The target is the epoxyqueuosine reductase QueH.

Target sequence: MNSGNVTVRPNGSVGQEERRSKKPRLLLHVCCAPDATVGFERLGQDYDITAFFYNPNIHPRAEYELRASELERLCREMHVPLLAAPYDPERWFALTRGLEWEPEKGRRCDICFEMRLEATAAKAAELGFEYIAAVLTVSPHKLAQRINEIGLRVAQKYGVTYLPTDLKKKDGFKRSVELSKQFKLYRQDYCGCIYSKRDRELWKRRKKAQEESARR

Starting binder: MKVKAKLVKSKEDALEAAKLIVEVLEELTGFEATLLGEPVGDEEKADFFVNAILKSEEYGYVPVFLNMDSATKVSVKIDHGLPNNFLYDFEIED

Co-folded model of the target and the binder:
Amino acid sequence: MNSGNVTVRPNGSVGQEERRSKKPRLLLHVCCAPDATVGFERLGQDYDITAFFYNPNIHPRAEYELRASELERLCREMHVPLLAAPYDPERWFALTRGLEWEPEKGRRCDICFEMRLEATAAKAAELGFEYIAAVLTVSPHKLAQRINEIGLRVAQKYGVTYLPTDLKKKDGFKRSVELSKQFKLYRQDYCGCIYSKRDRELWKRRKKAQEESARR
Amino acid sequence: MKVKAKLVKSKEDALEAAKLIVEVLEELTGFEATLLGEPVGDEEKADFFVNAILKSEEYGYVPVFLNMDSATKVSVKIDHGLPNNFLYDFEIED
Repeated sequence: MNSGNVTVRPNGSVGQEERRSKKPRLLLHVCCAPDATVGFERLGQDYDITAFFYNPNIHPRAEYELRASELERLCREMHVPLLAAPYDPERWFALTRGLEWEPEKGRRCDICFEMRLEATAAKAAELGFEYIAAVLTVSPHKLAQRINEIGLRVAQKYGVTYLPTDLKKKDGFKRSVELSKQFKLYRQDYCGCIYSKRDRELWKRRKKAQEESARR
Repeated sequence: MKVKAKLVKSKEDALEAAKLIVEVLEELTGFEATLLGEPVGDEEKADFFVNAILKSEEYGYVPVFLNMDSATKVSVKIDHGLPNNFLYDFEIED
């Protein structure tokens, strides 16, 4: 009934039915649909989420388009508004020049996280979002502490509030797999960049060679 | 395809061969090509790897994978992410 100022929480919290709840607005950086499922589920309980897709790190363009298309479909099904920034891989390559052989989770990945989180903070400030966060912390292969440190710094720069998270906790990665099956989502096998794809391919070649040597 | 260069036995040989192959790829595709860093690998096996990118207005920045599989053989994949990736085999002749 009452459409006033009563906040209602979907997780079993019971508020007044007299008013419409107005959750604070959160601009959520999303790298892929599987990780977005957990972010939407967990953060959506307390925030009015708009997803933000900005991933110049995804190569080639066909993979970028696949991940974007899957996220668009998920956002429709989960009723989450979606914004996207232009695809600008040339800037990504310029900022990562000289770091081609850095290991995963090293300096190249820090630059990549900063690039994406800074764009999120800037967009949030432009559009009047008070909060930002990222689903980057769902992956067991990413360091939540490093991501959160970057997020806090860039958010302060733009006058918005970053929500530090570690979405892999409480079986977040396992939950993303379950939700991916439910929504029939494409699940990627590399982070997205050419160097992650290179490392995945080199790993596969080494594993095959070890199996062949073991049979001798 | 054949390229005149030193046989690939060192990192320096690998870099020289990669630069020449990138020039050939520019000619074949009409797209500007740039090496991404320097080759890394195992000199004892003559086994090196390096990436390049091709700048294409239609496909954007297209990853290139250069696998130097021996002192004389380089396998090149141009990965535009569509079913018909371009594959080239180069033979090094000194």

Every structure and binding outcome here is computed, not measured in a lab.

Do the binder mutations N51Y, L66M and D69Y affect predicted binding? At the start, N51 rests against the target's I194, L66 has no steady contact, and D69 forms a salt bridge with target R205.

Result: They seem to, and predicted binding improves greatly. Y51 lies against target I194 and R198 and hydrogen-bonds to the I194 backbone, while binder F49 trades target W101 for E201 and R205. Neither M66 nor Y69 holds a contact, so the ring at 51 plausibly helps, though its effect isn't isolated. This design becomes the baseline.

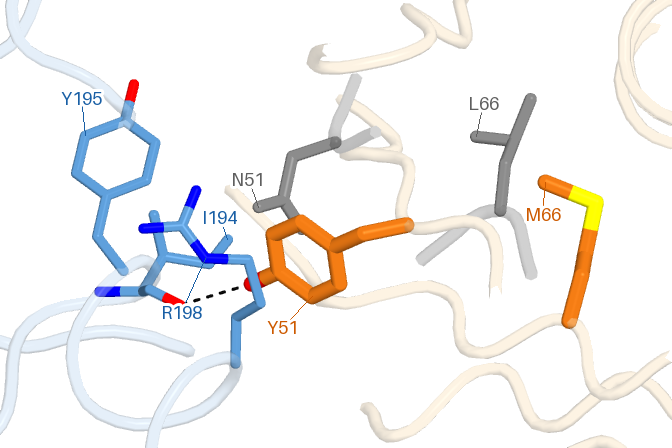
N51Y and L66M with target I194, Y195 and R198; old side chains are gray, new ones orange and target residues blue. These views use one predicted model apiece and draw its polar contacts as dashes; the discussion ignores those that don't recur across predictions.

Which is predicted to bind more strongly, the baseline or a design with V40I and H80M? V40 sits against target W101 and L202, while H80 only grazes target P60 and A62.

Result: The baseline, by a wide predicted margin. I40 keeps W101 but loses L202, and M80 remains peripheral. Isoleucine may fit less well here, but either mutation could be responsible.

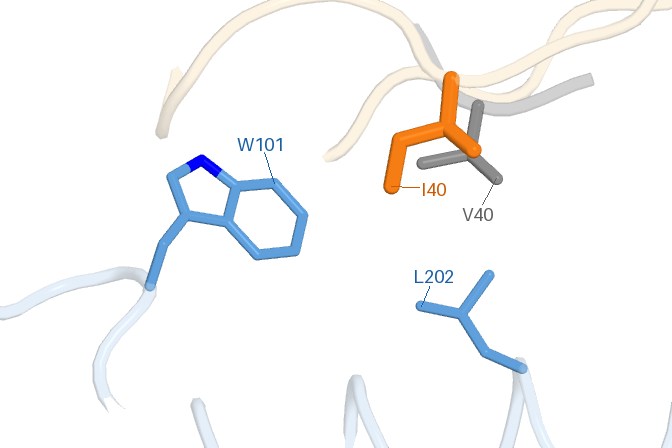
V40I with target W101 and L202.

Is a design with L36N and N67D modelled as worse at binding? L36 touches target Y195, and N67 hydrogen-bonds to target R205.

Result: No, they are predicted to be comparable, and the baseline stays. N36 hydrogen-bonds to target R198, D67 hardly reaches R205, and binder Y61 loses its hydrogen bond to target E90. The gains and losses may cancel.

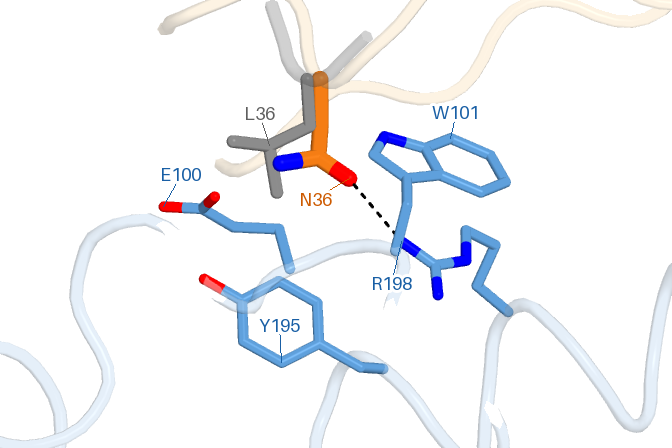
L36N with target E100, W101, Y195 and R198.

Does S56A leave predicted binding better or worse? S56 sits in a binder loop, with no lasting target contact.

Result: Worse, in the prediction, so serine stays. Alanine makes no steady contact either, and the contacts don't explain the loss.

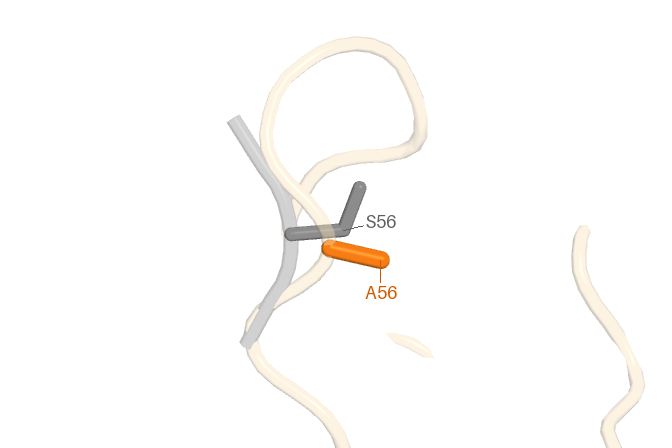
S56A, with no target residue close enough to draw.

Might E23K with A46L be expected to bind more poorly? Neither E23, in the binder's first helix, nor A46, on its fourth strand, engages the target.

Result: No, it is expected to bind better, and it becomes the baseline. The new residues don't engage the target either, leaving the predicted gain unexplained.

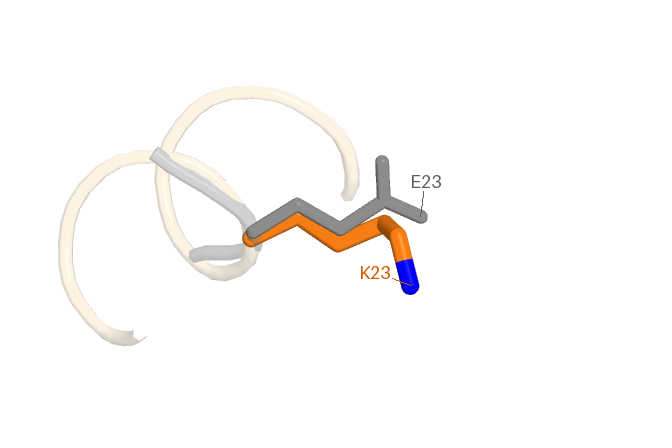
E23K, with no target residue close enough to draw.

Does F49W affect computed binding? F49, on the fourth strand, nestles against the target's helical residues E201, L202 and R205.

Result: It seems to, as predicted binding weakens sharply. W49 retains only R205. Binder V40 loses L202 and binder D47 loses its salt bridge to R205, although I53 gains target F93. Tryptophan is probably too bulky for this spot, and it is dropped.

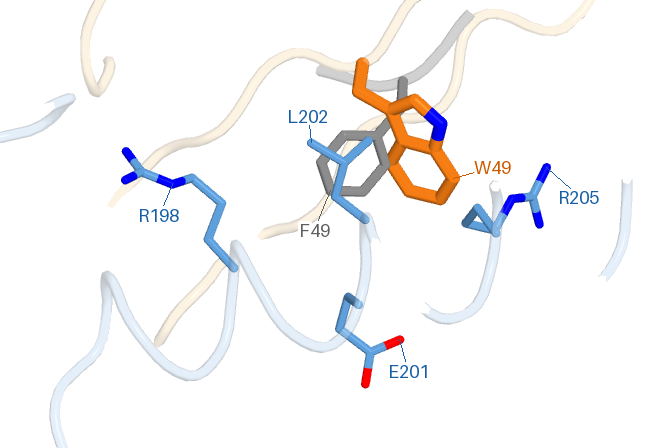
F49W with target R198, E201, L202 and R205.

Which ranks higher, F49Y or the baseline, whose phenylalanine touches target E201, L202 and R205?

Result: The baseline is predicted to bind far more strongly. Y49 keeps L202 and R205 but loses E201. Tyrosine adds only a hydroxyl, suggesting little tolerance for extra size or polarity at the ring's tip.

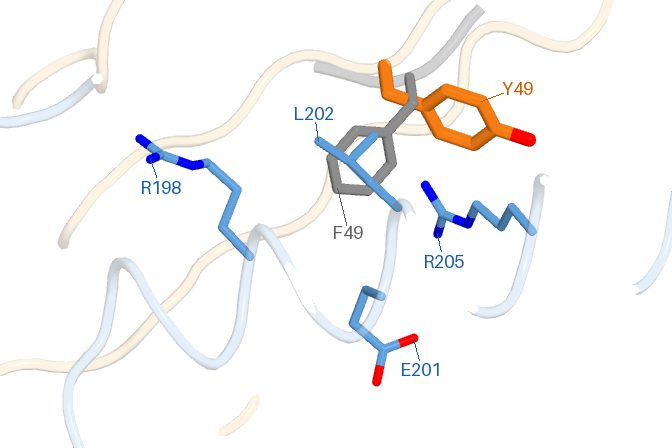
F49Y with target R198, E201, L202 and R205.

Is a design combining F49D, Y51W and N67Q predicted to be a worse binder? F49 contacts target E201, L202 and R205; Y51 touches target R198 and hydrogen-bonds to the I194 backbone; N67 hydrogen-bonds to R205.

Result: Yes, it is predicted to be worse, and the baseline stands. D49 forms a salt bridge with R205 and touches L202 but loses E201. W51 keeps R198 without the backbone bond, and Q67 still bonds to R205. The new charge pair may not repay the lost contacts, but the mutations can't be separated here.

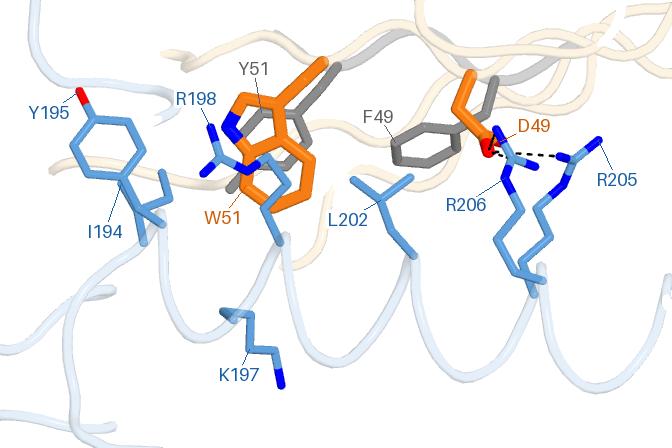
F49D and Y51W with target I194, Y195, R198, L202 and R205.

With D47S, is the design predicted to hold the target more tightly or more loosely than the baseline? D47 forms a salt bridge with target R205.

Result: More loosely, as modelled, so aspartate stays. S47 hydrogen-bonds to R205 instead, and binder F65 loses target K197. In this setting, a neutral hydroxyl may be a poorer partner for arginine than a carboxylate.

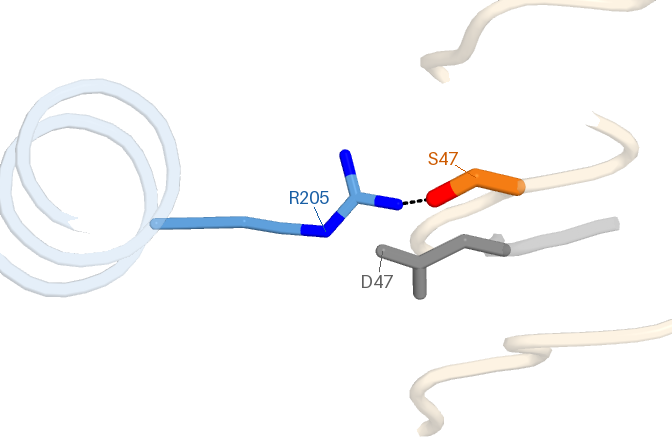
D47S with target R205.

Might F49D alone be expected to bind more poorly? It removes the ring lying against target E201, L202 and R205.

Result: Yes, much poorer binding is expected, and F49 stays. D49 makes only a salt bridge to R205, and a new bridge from binder K77 to E201 doesn't rescue it. Charged side chains also have greasy stems, and phenylalanine probably covers those of E201 and R205 better than any replacement tried. The milder loss alongside Y51W and N67Q suggests that one or both partly compensated.

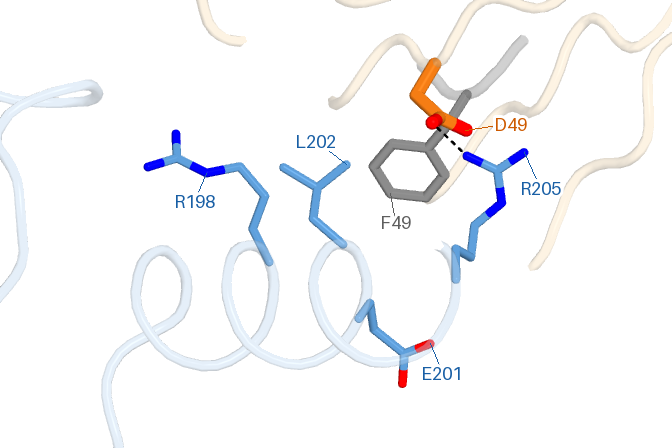
F49D with target R198, E201, L202 and R205.

Does L35E change modelled binding? L35, on the binder's second strand, has no steady target partner.

Result: It seems to, with predicted binding improving, and this is the new baseline. E35 leans on target Y195 and hydrogen-bonds to it, despite the nearby negative charge of target E100. Binder F48 gains a backbone hydrogen bond to target R205, V40 shifts from target L202 to W101, and Y51 loses its bond to target I194. The benefit may come from this broader resettling.

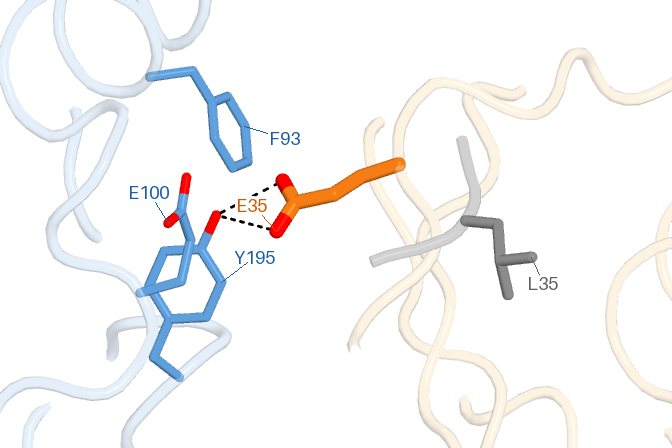
L35E with target F93, E100 and Y195, the old binder laid onto the new pose.

Which has the stronger predicted binding, the baseline or D47S with N67Q? Both old residues hold target R205, D47 by a salt bridge and N67 by a hydrogen bond.

Result: Neither, as their predictions look equivalent, and the baseline stays. S47 has no steady contact, Q67 merely brushes R205, and binder F48 loses its backbone bond. The contacts don't explain why this is tolerated when D47S alone hurt an earlier baseline.

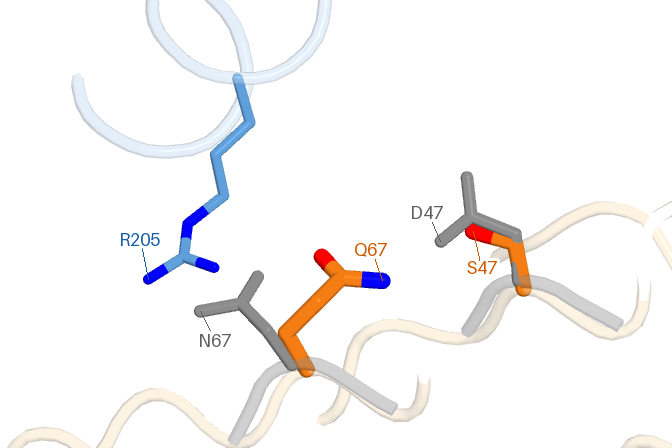
N67Q and D47S with target R205.

Is a design with E35R, L46A and Y51F computed to be worse at binding? E35 bonds to target Y195 near E100, L46 has no steady contact, and Y51 sits against target W101, Y195 and R198.

Result: No, predicted binding is comparable, and the mutations aren't kept. R35 forms a salt bridge with E100 but approaches the target's positive R97, perhaps an even trade. F51 touches target I194, Y195 and R198, suggesting that the ring matters more than the hydroxyl.

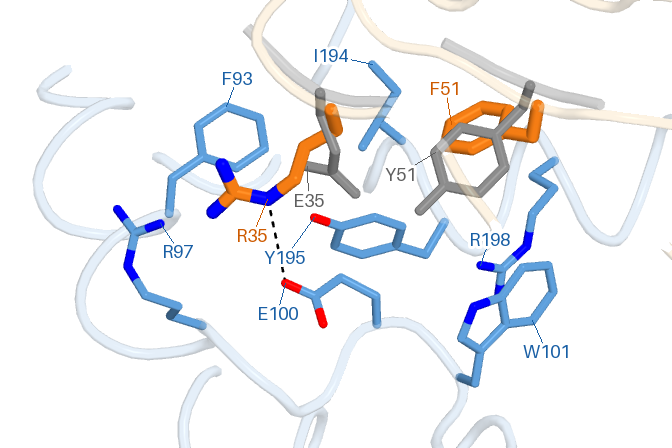
Y51F and E35R with target R97, E100, W101, I194, Y195 and R198.

Does K55E leave modelled binding better or worse? K55 forms a salt bridge with target E90.

Result: Far worse, by prediction, so lysine stays. E55 has no steady contact, and the binder adopts a different pose. Reversing the charge probably turns an attraction that positions the binder into a repulsion.

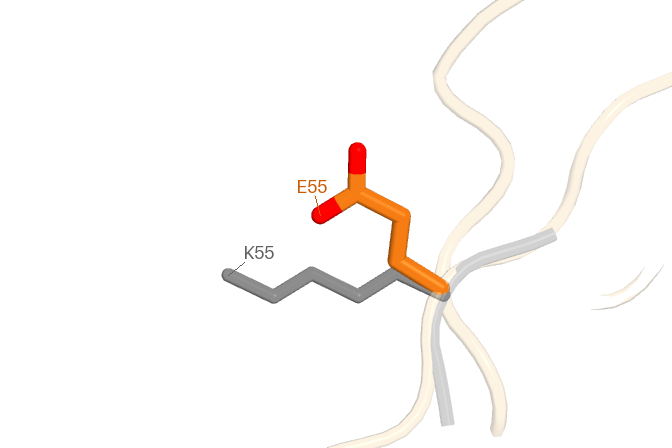
K55E, the old binder laid onto the new pose, with no target residue close enough to draw.

Might E38S, V40E and Y51F together be expected to weaken binding? E38 skims target W101, V40 rests on it, and Y51 contacts target W101, Y195 and R198.

Result: No, similar binding is expected, and the baseline stays. S38 still skims W101, E40 moves to target L202, and F51 meets target I194, Y195 and R198. Some contacts disappear, including binder K77's bridge to target E201, but phenylalanine again seems an adequate substitute at 51.

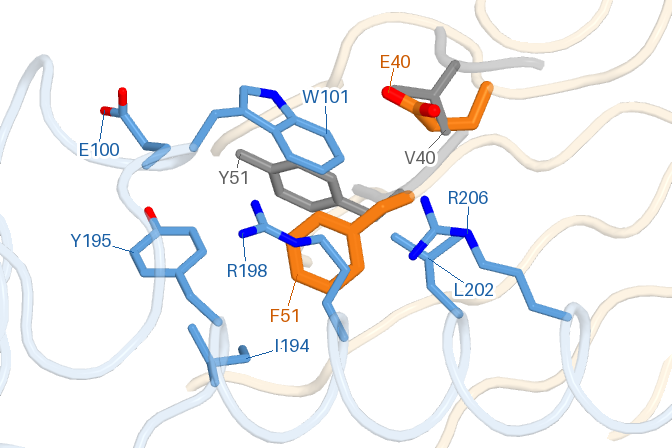
Y51F and V40E with target W101, I194, Y195, R198 and L202.

The best design carries E23K, L35E, A46L, N51Y, L66M and D69Y. It is predicted to bind far better than the start, with a confidently modelled interface.

Final binder: MKVKAKLVKSKEDALEAAKLIVKVLEELTGFEATELGEPVGDEEKLDFFVYAILKSEEYGYVPVFMNMYSATKVSVKIDHGLPNNFLYDFEIED

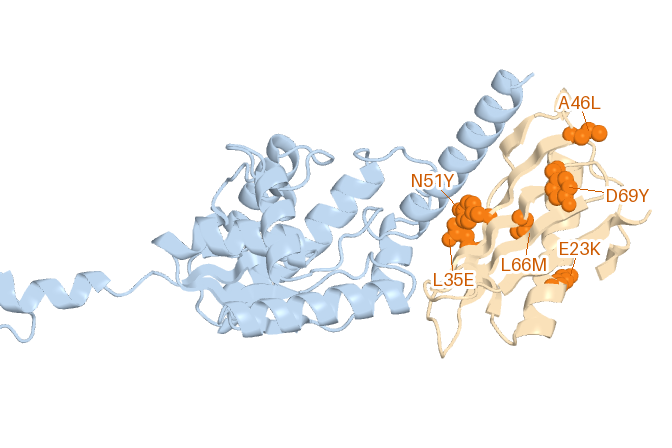
The final complex, with the target pale blue, the binder pale orange and side chains that differ from the start as orange spheres.

The predictions favor a binder whose strands lay aromatic and hydrophobic side chains across QueH's helices. Position 49 wants phenylalanine against target R198, E201, L202 and R205. Position 51 appears to suit tyrosine or phenylalanine against target Y195 and R198. Binder I53, Y61, P63 and F65 extend this surface over target F93, I194 and K197, though none was varied.

Around that core, the predictions favor a positive residue at 55 facing target E90, and glutamate over leucine at 35, where arginine is also tolerated in combination. Aspartate at 47, facing target R205, is the safer choice, although its value depends on context.

The changes to avoid are tryptophan, tyrosine or aspartate at 49, charge reversal at 55, S56A, and V40I paired with H80M. At position 49 especially, a new salt bridge is predicted to be a poor exchange for a ring that fits.